# Fitting a minibinder to an Asp23/Gls24 family protein

A protein surface that mixes hydrocarbon, charged groups and exposed backbone sets a binder competing demands. Covering nonpolar atoms is favorable, but every polar group stripped of water needs a new partner. This problem was posed here by an Asp23/Gls24 family envelope stress response protein from Evtepia, and the binder was a 65-residue miniprotein.

Target sequence: MSESREYYSRSEPYGDVYISEEVLEMIAGAAALEVEGVTGLAGGTMSEQLLGRKKLSKGITILWESDNITINVSIQIRYGGTIPEVARKVQEAIVTSVEDTSGLKVAAVNVRVGGVTFEKPEA

Starting binder: PVEVVVDADSAMDAFLQALAKLRAARDRGEISERQRREELIRFLRWLLTSRGSHFYYRMLIPPAQ

Predicted starting complex, target first:
Amino acid sequence: MSESREYYSRSEPYGDVYISEEVLEMIAGAAALEVEGVTGLAGGTMSEQLLGRKKLSKGITILWESDNITINVSIQIRYGGTIPEVARKVQEAIVTSVEDTSGLKVAAVNVRVGGVTFEKPEA
Amino acid sequence: PVEVVVDADSAMDAFLQALAKLRAARDRGEISERQRREELIRFLRWLLTSRGSHFYYRMLIPPAQ
Repeated sequence: MSESREYYSRSEPYGDVYISEEVLEMIAGAAALEVEGVTGLAGGTMSEQLLGRKKLSKGITILWESDNITINVSIQIRYGGTIPEVARKVQEAIVTSVEDTSGLKVAAVNVRVGGVTFEKPEA
Repeated sequence: PVEVVVDADSAMDAFLQALAKLRAARDRGEISERQRREELIRFLRWLLTSRGSHFYYRMLIPPAQ
């Protein structure tokens, strides 16, 4: 039964610290959604994900290494934005939020742009 | 002080409650954006290390100046 990988643990001098993978993914997803130009995570829109109709963790995976983590994220971006700049801002937002909340070191954030949304210009 | 209560049966629902309630309090002018972020980080540190099937968290936030 290998269904219990929802927590990671780290040994500390006075006991183990348990870290929820699901919550860590949600933190990363929420950070990405706050970046200007991001219109959603993979498989959903921002509204769907913040209302709980789609998981904040969808399109996010975490690779745990002994000393640090790598985060993979898939985002949807508004057309007309500067894709490299949005991706860099997503990387920075995720690193900041994850390290501030967890104390873990983030070795890399790999951003995949899974789609582009068009905003209809009316004015 | 501004009171925000999170009371949920899953980590996802707890997170979504915190996000929505803190945003609403900021939008009503009851707390600042800085306070919203600080309280969210504090809540998330708690949630990240929490275990179990029920999540109750109470925030008491000084009013914005």

Nothing was measured in an assay; all structures and binding outcomes were computational predictions. Each mutant was made from, and compared with, the working design, the best one up to that point. Substitutions were always in the binder, and target residues are identified as such.

## The binder's helices and adjoining loop

The first mutant combined Phe15 to Leu in helix 1 with Leu48 to Gln in helix 2, and it ranked worse. Neither it nor the starting design could be placed reliably on the target, so contacts offered no explanation.

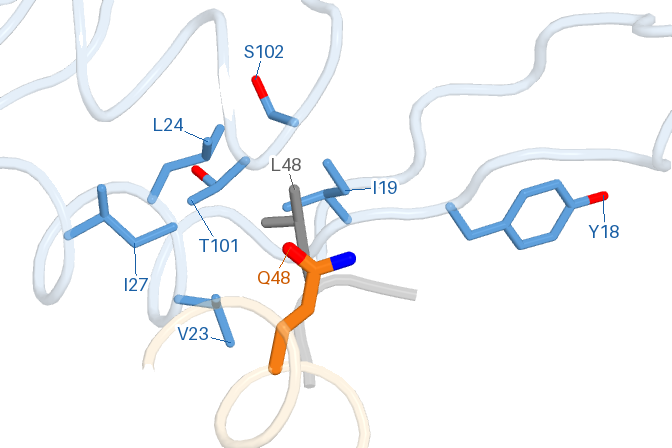
Leu48 to Gln near target Ile19, Val23, Leu24 and Ile27, with the old side chain gray, the new one orange and target residues blue. Here and below, any dashes link polar atoms that lie close in one sampled model; the text goes by what most predictions agree on, which may be fewer bonds.

Ile41 to Tyr in helix 2, together with Arg51 to His in the following loop, also had a negative predicted effect. The binding mode remained uncertain, and the starting design was retained.

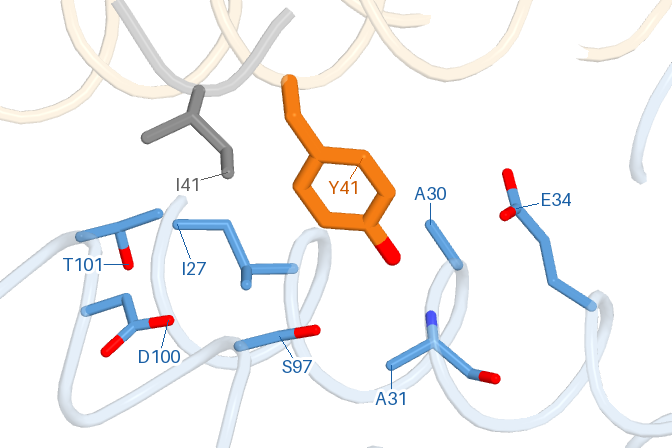
Ile41 to Tyr near target Ser97, Asp100 and Thr101.

With Ser50 to Tyr in that loop, predicted affinity rose, and the mutant became the working design. The complex now had a credible geometry, yet Tyr50 made no persistent contact with the target. Its effect may have been indirect, perhaps through the shape of the loop.

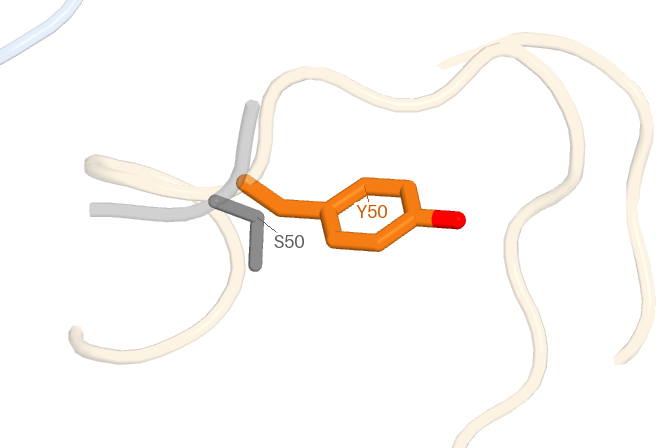
Ser50 to Tyr, with no target residue close enough to be drawn.

Ile41 to His ranked worse. Isoleucine had rested against target Asp100 and Thr101, whereas with histidine the model no longer settled on a placement. A rigid ring may have fitted poorly there.

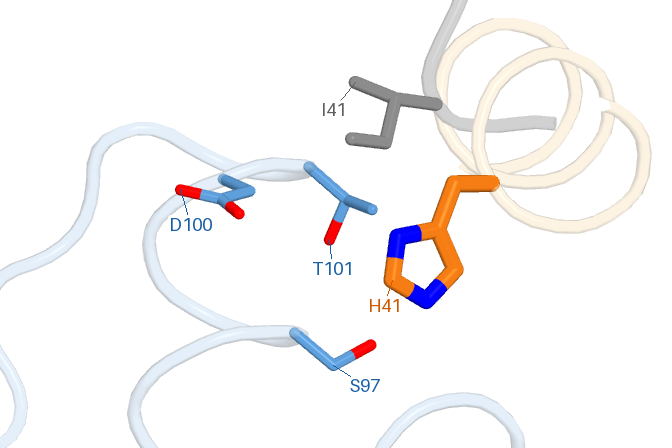
Ile41 to His beside target Ser97, Asp100 and Thr101.

## Helix 2 and its neighbors

Leu44 to Ser, in helix 2, was predicted to bind better and was carried forward. Both side chains lay against target Ile27 and Thr101, so leucine's bulk was apparently unnecessary. Elsewhere, binder Leu16 replaced Met12 against target Leu56, and binder Arg36 gained a salt bridge to target Glu34, suggesting a small readjustment of the interface.

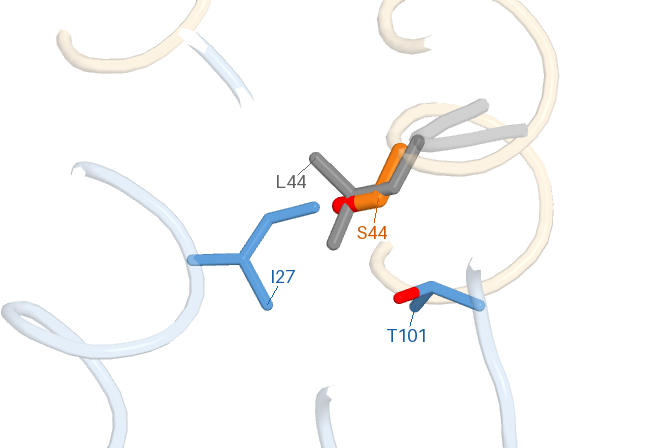
Leu44 to Ser beside target Ile27 and Thr101.

The mutant pairing Ser44 to Glu with Leu48 to Phe ranked far worse and lost its defined placement. Leu48 had nestled among target Val23, Leu24, Ile27, Thr101 and Ser102, with a backbone hydrogen bond to target Ser20. Either a charge near target Ile27 or a larger ring in this pocket could have been responsible.

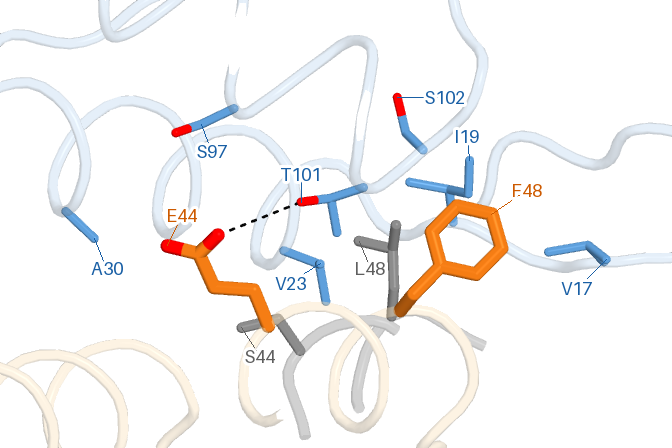
Ser44 to Glu and Leu48 to Phe near target Ile19, Val23, Thr101 and Ser102.

Met12 to Gln in helix 1, made alongside Ile41 to Arg, had a positive predicted effect, and both substitutions entered the working design. Glutamine kept methionine's contacts with target Met26 and Lys55 and added hydrogen bonds to the backbone of target Arg53 and Lys55. Arg41 only grazed target Asp100 and Thr101, where isoleucine had leaned on the threonine. Binder Leu19 reached target Leu56, while binder Leu16 left target Leu50. The amide's new bonds were a plausible benefit, but the two substitutions could not be credited separately.

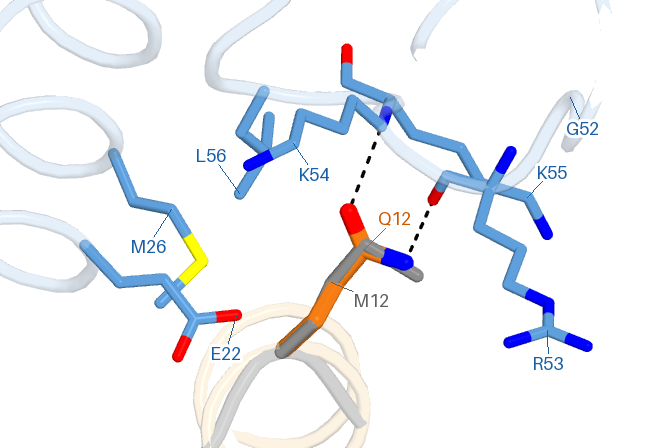
Met12 to Gln beside target Met26, Arg53 and Lys55.

Predicted affinity fell when Leu40 to Phe in helix 2 was combined with Phe55 to Met in strand 2. The original residues had brushed target Glu34 and Arg5, respectively, and neither replacement held a contact. Binder Arg23 gained a salt bridge to target Glu34, but binder Leu19 lost target Leu56.

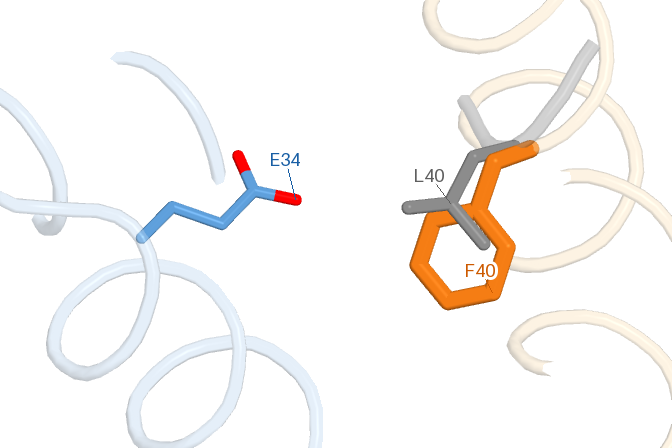
Leu40 to Phe near target Glu34.

Thr49 to Trp, in helix 2, was far less likely to bind, by the model. Threonine had scarcely reached target Val17 and Tyr18, while the indole pressed against both and against target Ile19. However, binder Leu48 lost its backbone bond to target Ser20, and binder Ser44 parted from target Thr101. The large ring probably levered the helix out of position.

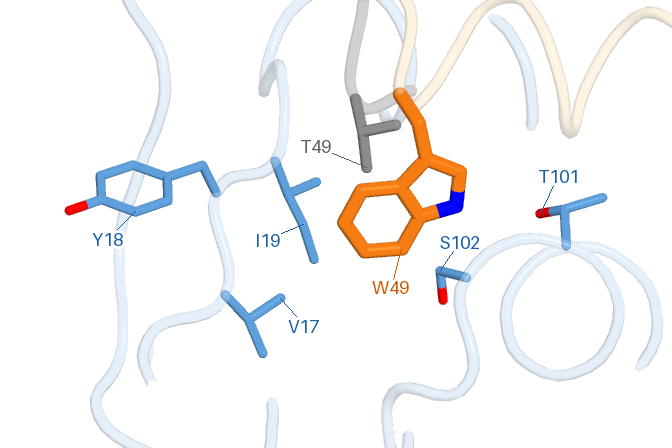
Thr49 to Trp beside target Val17, Tyr18 and Ile19.

Ser44 to Gln ranked better and gave the next working design. Glutamine retained the contacts with target Ile27 and Thr101, and binder Arg41 now settled against target Asp100 and Thr101. Since serine had also improved on leucine, a neutral polar group appeared to suit this boundary between hydrocarbon and hydroxyl.

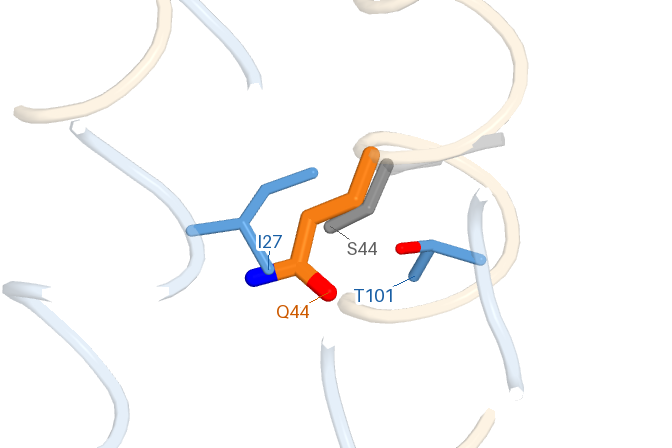
Ser44 to Gln beside target Ile27 and Thr101.

## The end of helix 2 and the loop beyond

Leu48 to Ala lowered predicted affinity. The backbone bond to target Ser20 survived, but packing against target Ile19, Val23, Leu24, Ile27, Thr101 and Ser102 vanished. A methyl group was presumably too small to fill the pocket.

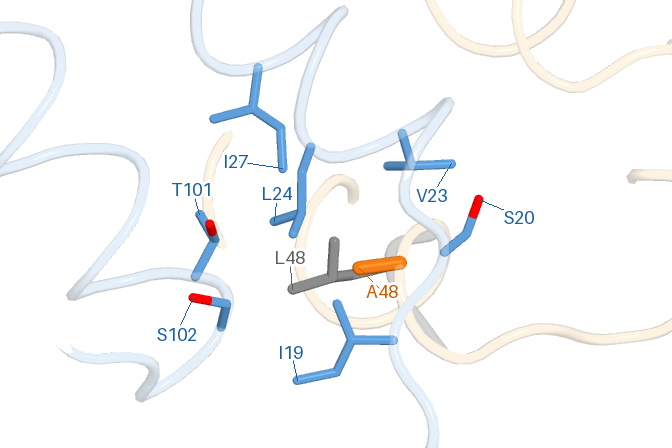
Leu48 to Ala among target Ile19, Ser20, Val23, Leu24 and Ile27.

Leu48 to Phe, this time alone, was predicted to bind far worse. The ring kept most of leucine's neighbors but lost target Ile27 and the backbone bond to target Ser20, and binder Arg41 and Gln44 both left target Thr101. The pocket seemed to select for shape as well as hydrophobicity. This substitution could therefore have accounted for the earlier double mutant, leaving the effect of Glu44 unknown.

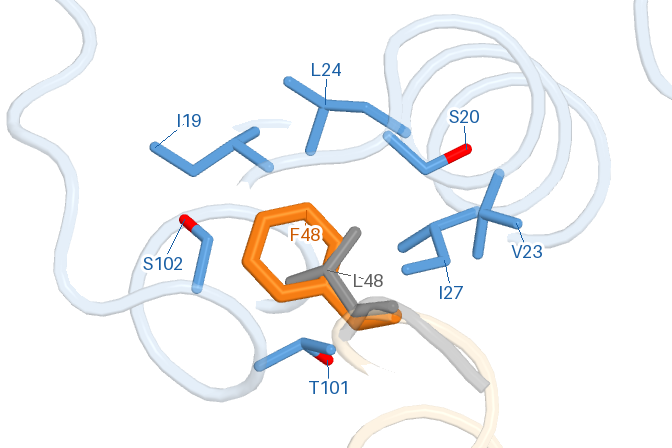
Leu48 to Phe among target Ile19, Ser20, Val23, Leu24 and Ile27.

For Leu47 to Ala in helix 2 with Phe55 to Tyr, the predicted effect was strongly negative. Leucine had covered target Val23, which alanine hardly reached, and binder Phe15 traded target Ala30 for that valine. Neither ring at position 55 held the target. Lost packing at 47 was the likelier cause, although it was not isolated.

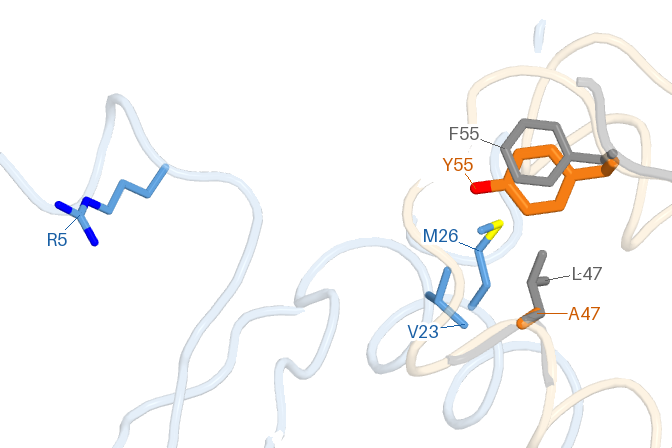
Leu47 to Ala and Phe55 to Tyr, with target Arg5, Val23 and Met26.

The Tyr50 to Leu mutant ranked worse. Both residues made only glancing contact with target Tyr7, so the interface did not explain why tyrosine was preferred.

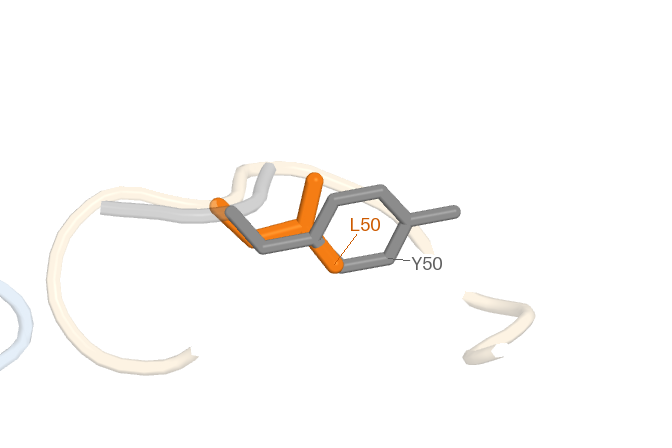
Tyr50 to Leu, with no target residue near enough to be shown.

## Contacts along the target's helices

Arg45 to Gln, in helix 2, left predicted affinity about unchanged, and arginine was kept. Glutamine preserved both the hydrogen bond to the backbone of target Asp100 and the packing on target Thr101, suggesting that the positive charge was dispensable. Binder Arg41 lost its hold on those two residues, while binder Gln12 gained target Lys54.

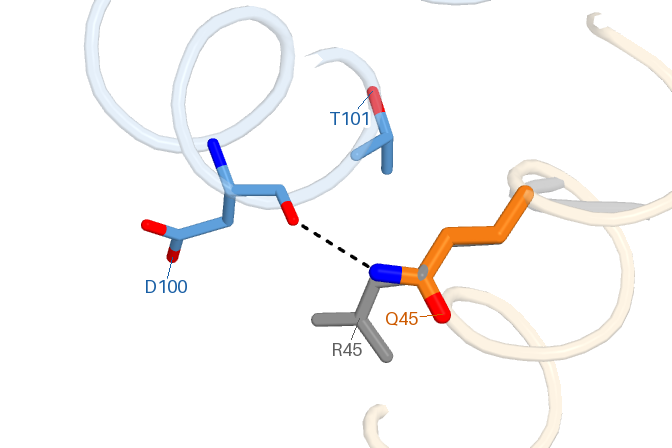
Arg45 to Gln beside target Asp100 and Thr101.

Phe15 to Ala was less likely to bind, by the model. The ring had spanned target Met26, Ile27, Ala30 and Leu56, whereas alanine merely skimmed the methionine and leucine. Binder Gln12 and Leu16 picked up target Lys54 and Lys55, respectively, but binder Arg41 lost target Thr101 and binder Arg51 lost target Tyr7. Uncovering the nonpolar patch was the probable cost.

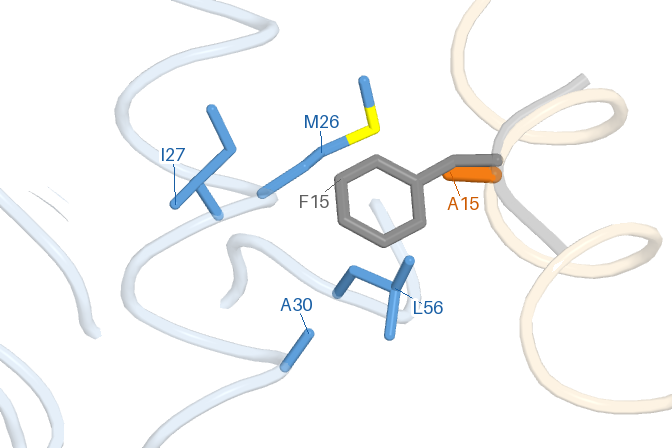
Phe15 to Ala beside target Met26, Ile27, Ala30 and Leu56.

Leu48 to Asp ranked far worse, and no dependable complex remained. Occupying leucine's pocket would have meant dehydrating a carboxylate among mostly nonpolar side chains, a likely source of the penalty.

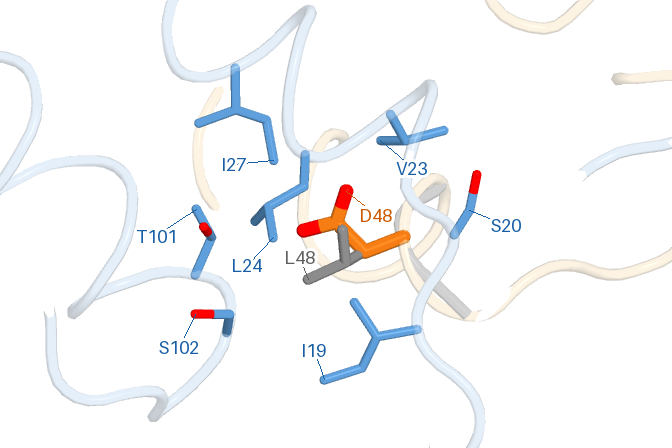
Leu48 to Asp laid onto the earlier design's pose, among target Ile19, Val23, Leu24 and Ile27.

Arg41 to Asn had an essentially neutral predicted effect and was not adopted. Arginine had lain along target Ser97, Asp100 and Thr101, while asparagine only just reached the last two, and binder Gln12 again gained target Lys54. Arginine's length and charge thus seemed to contribute little.

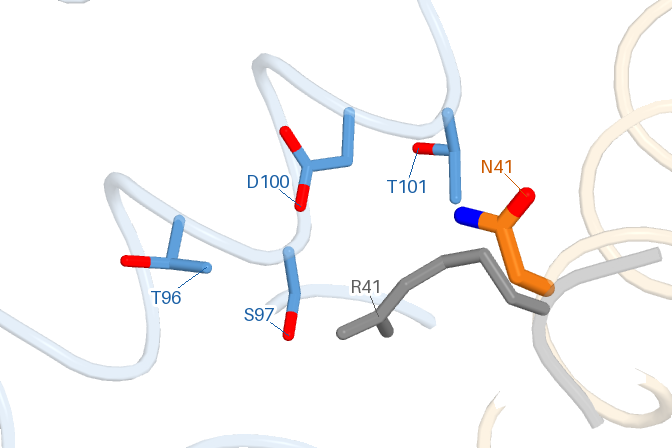
Arg41 to Asn near target Ser97, Asp100 and Thr101.

## The interface as a whole

The best design carried Met12 to Gln, Ile41 to Arg, Leu44 to Gln and Ser50 to Tyr. It ranked far better than the start, and its interface was predicted with confidence.

Final binder: PVEVVVDADSAQDAFLQALAKLRAARDRGEISERQRREELRRFQRWLLTYRGSHFYYRMLIPPAQ

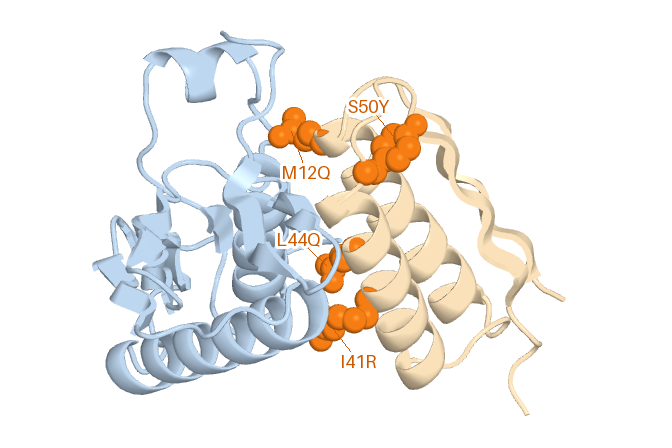
The final complex, with the target pale blue, the binder pale orange and side chains that differ from the start as orange spheres.

The predictions favored two nonpolar anchors on the binder. Leu48 filled the pocket around target Ile19, Val23, Leu24 and Ile27 while its backbone bonded to target Ser20. Phe15 covered target Met26, Ile27, Ala30 and Leu56. Binder Leu47 supported them at target Val23, as did binder Leu16 and Leu19 at target Leu56.

Around these anchors, the model favored neutral polarity at binder position 44, accepted Arg or Gln as a hydrogen-bond donor at 45, and tolerated Arg or Asn at 41. Binder Arg36 paired with target Glu34. Gln12 was never tested alone and ended with steady contact only to target Met26, while Tyr50 was preferred for reasons the contacts did not reveal.

The predictions argued against shrinking either anchor, placing an aromatic ring or a carboxylate at 48, or introducing histidine at 41 or tryptophan at 49. Added bulk was unfavorable where it cost helix 2 its backbone bond to the target.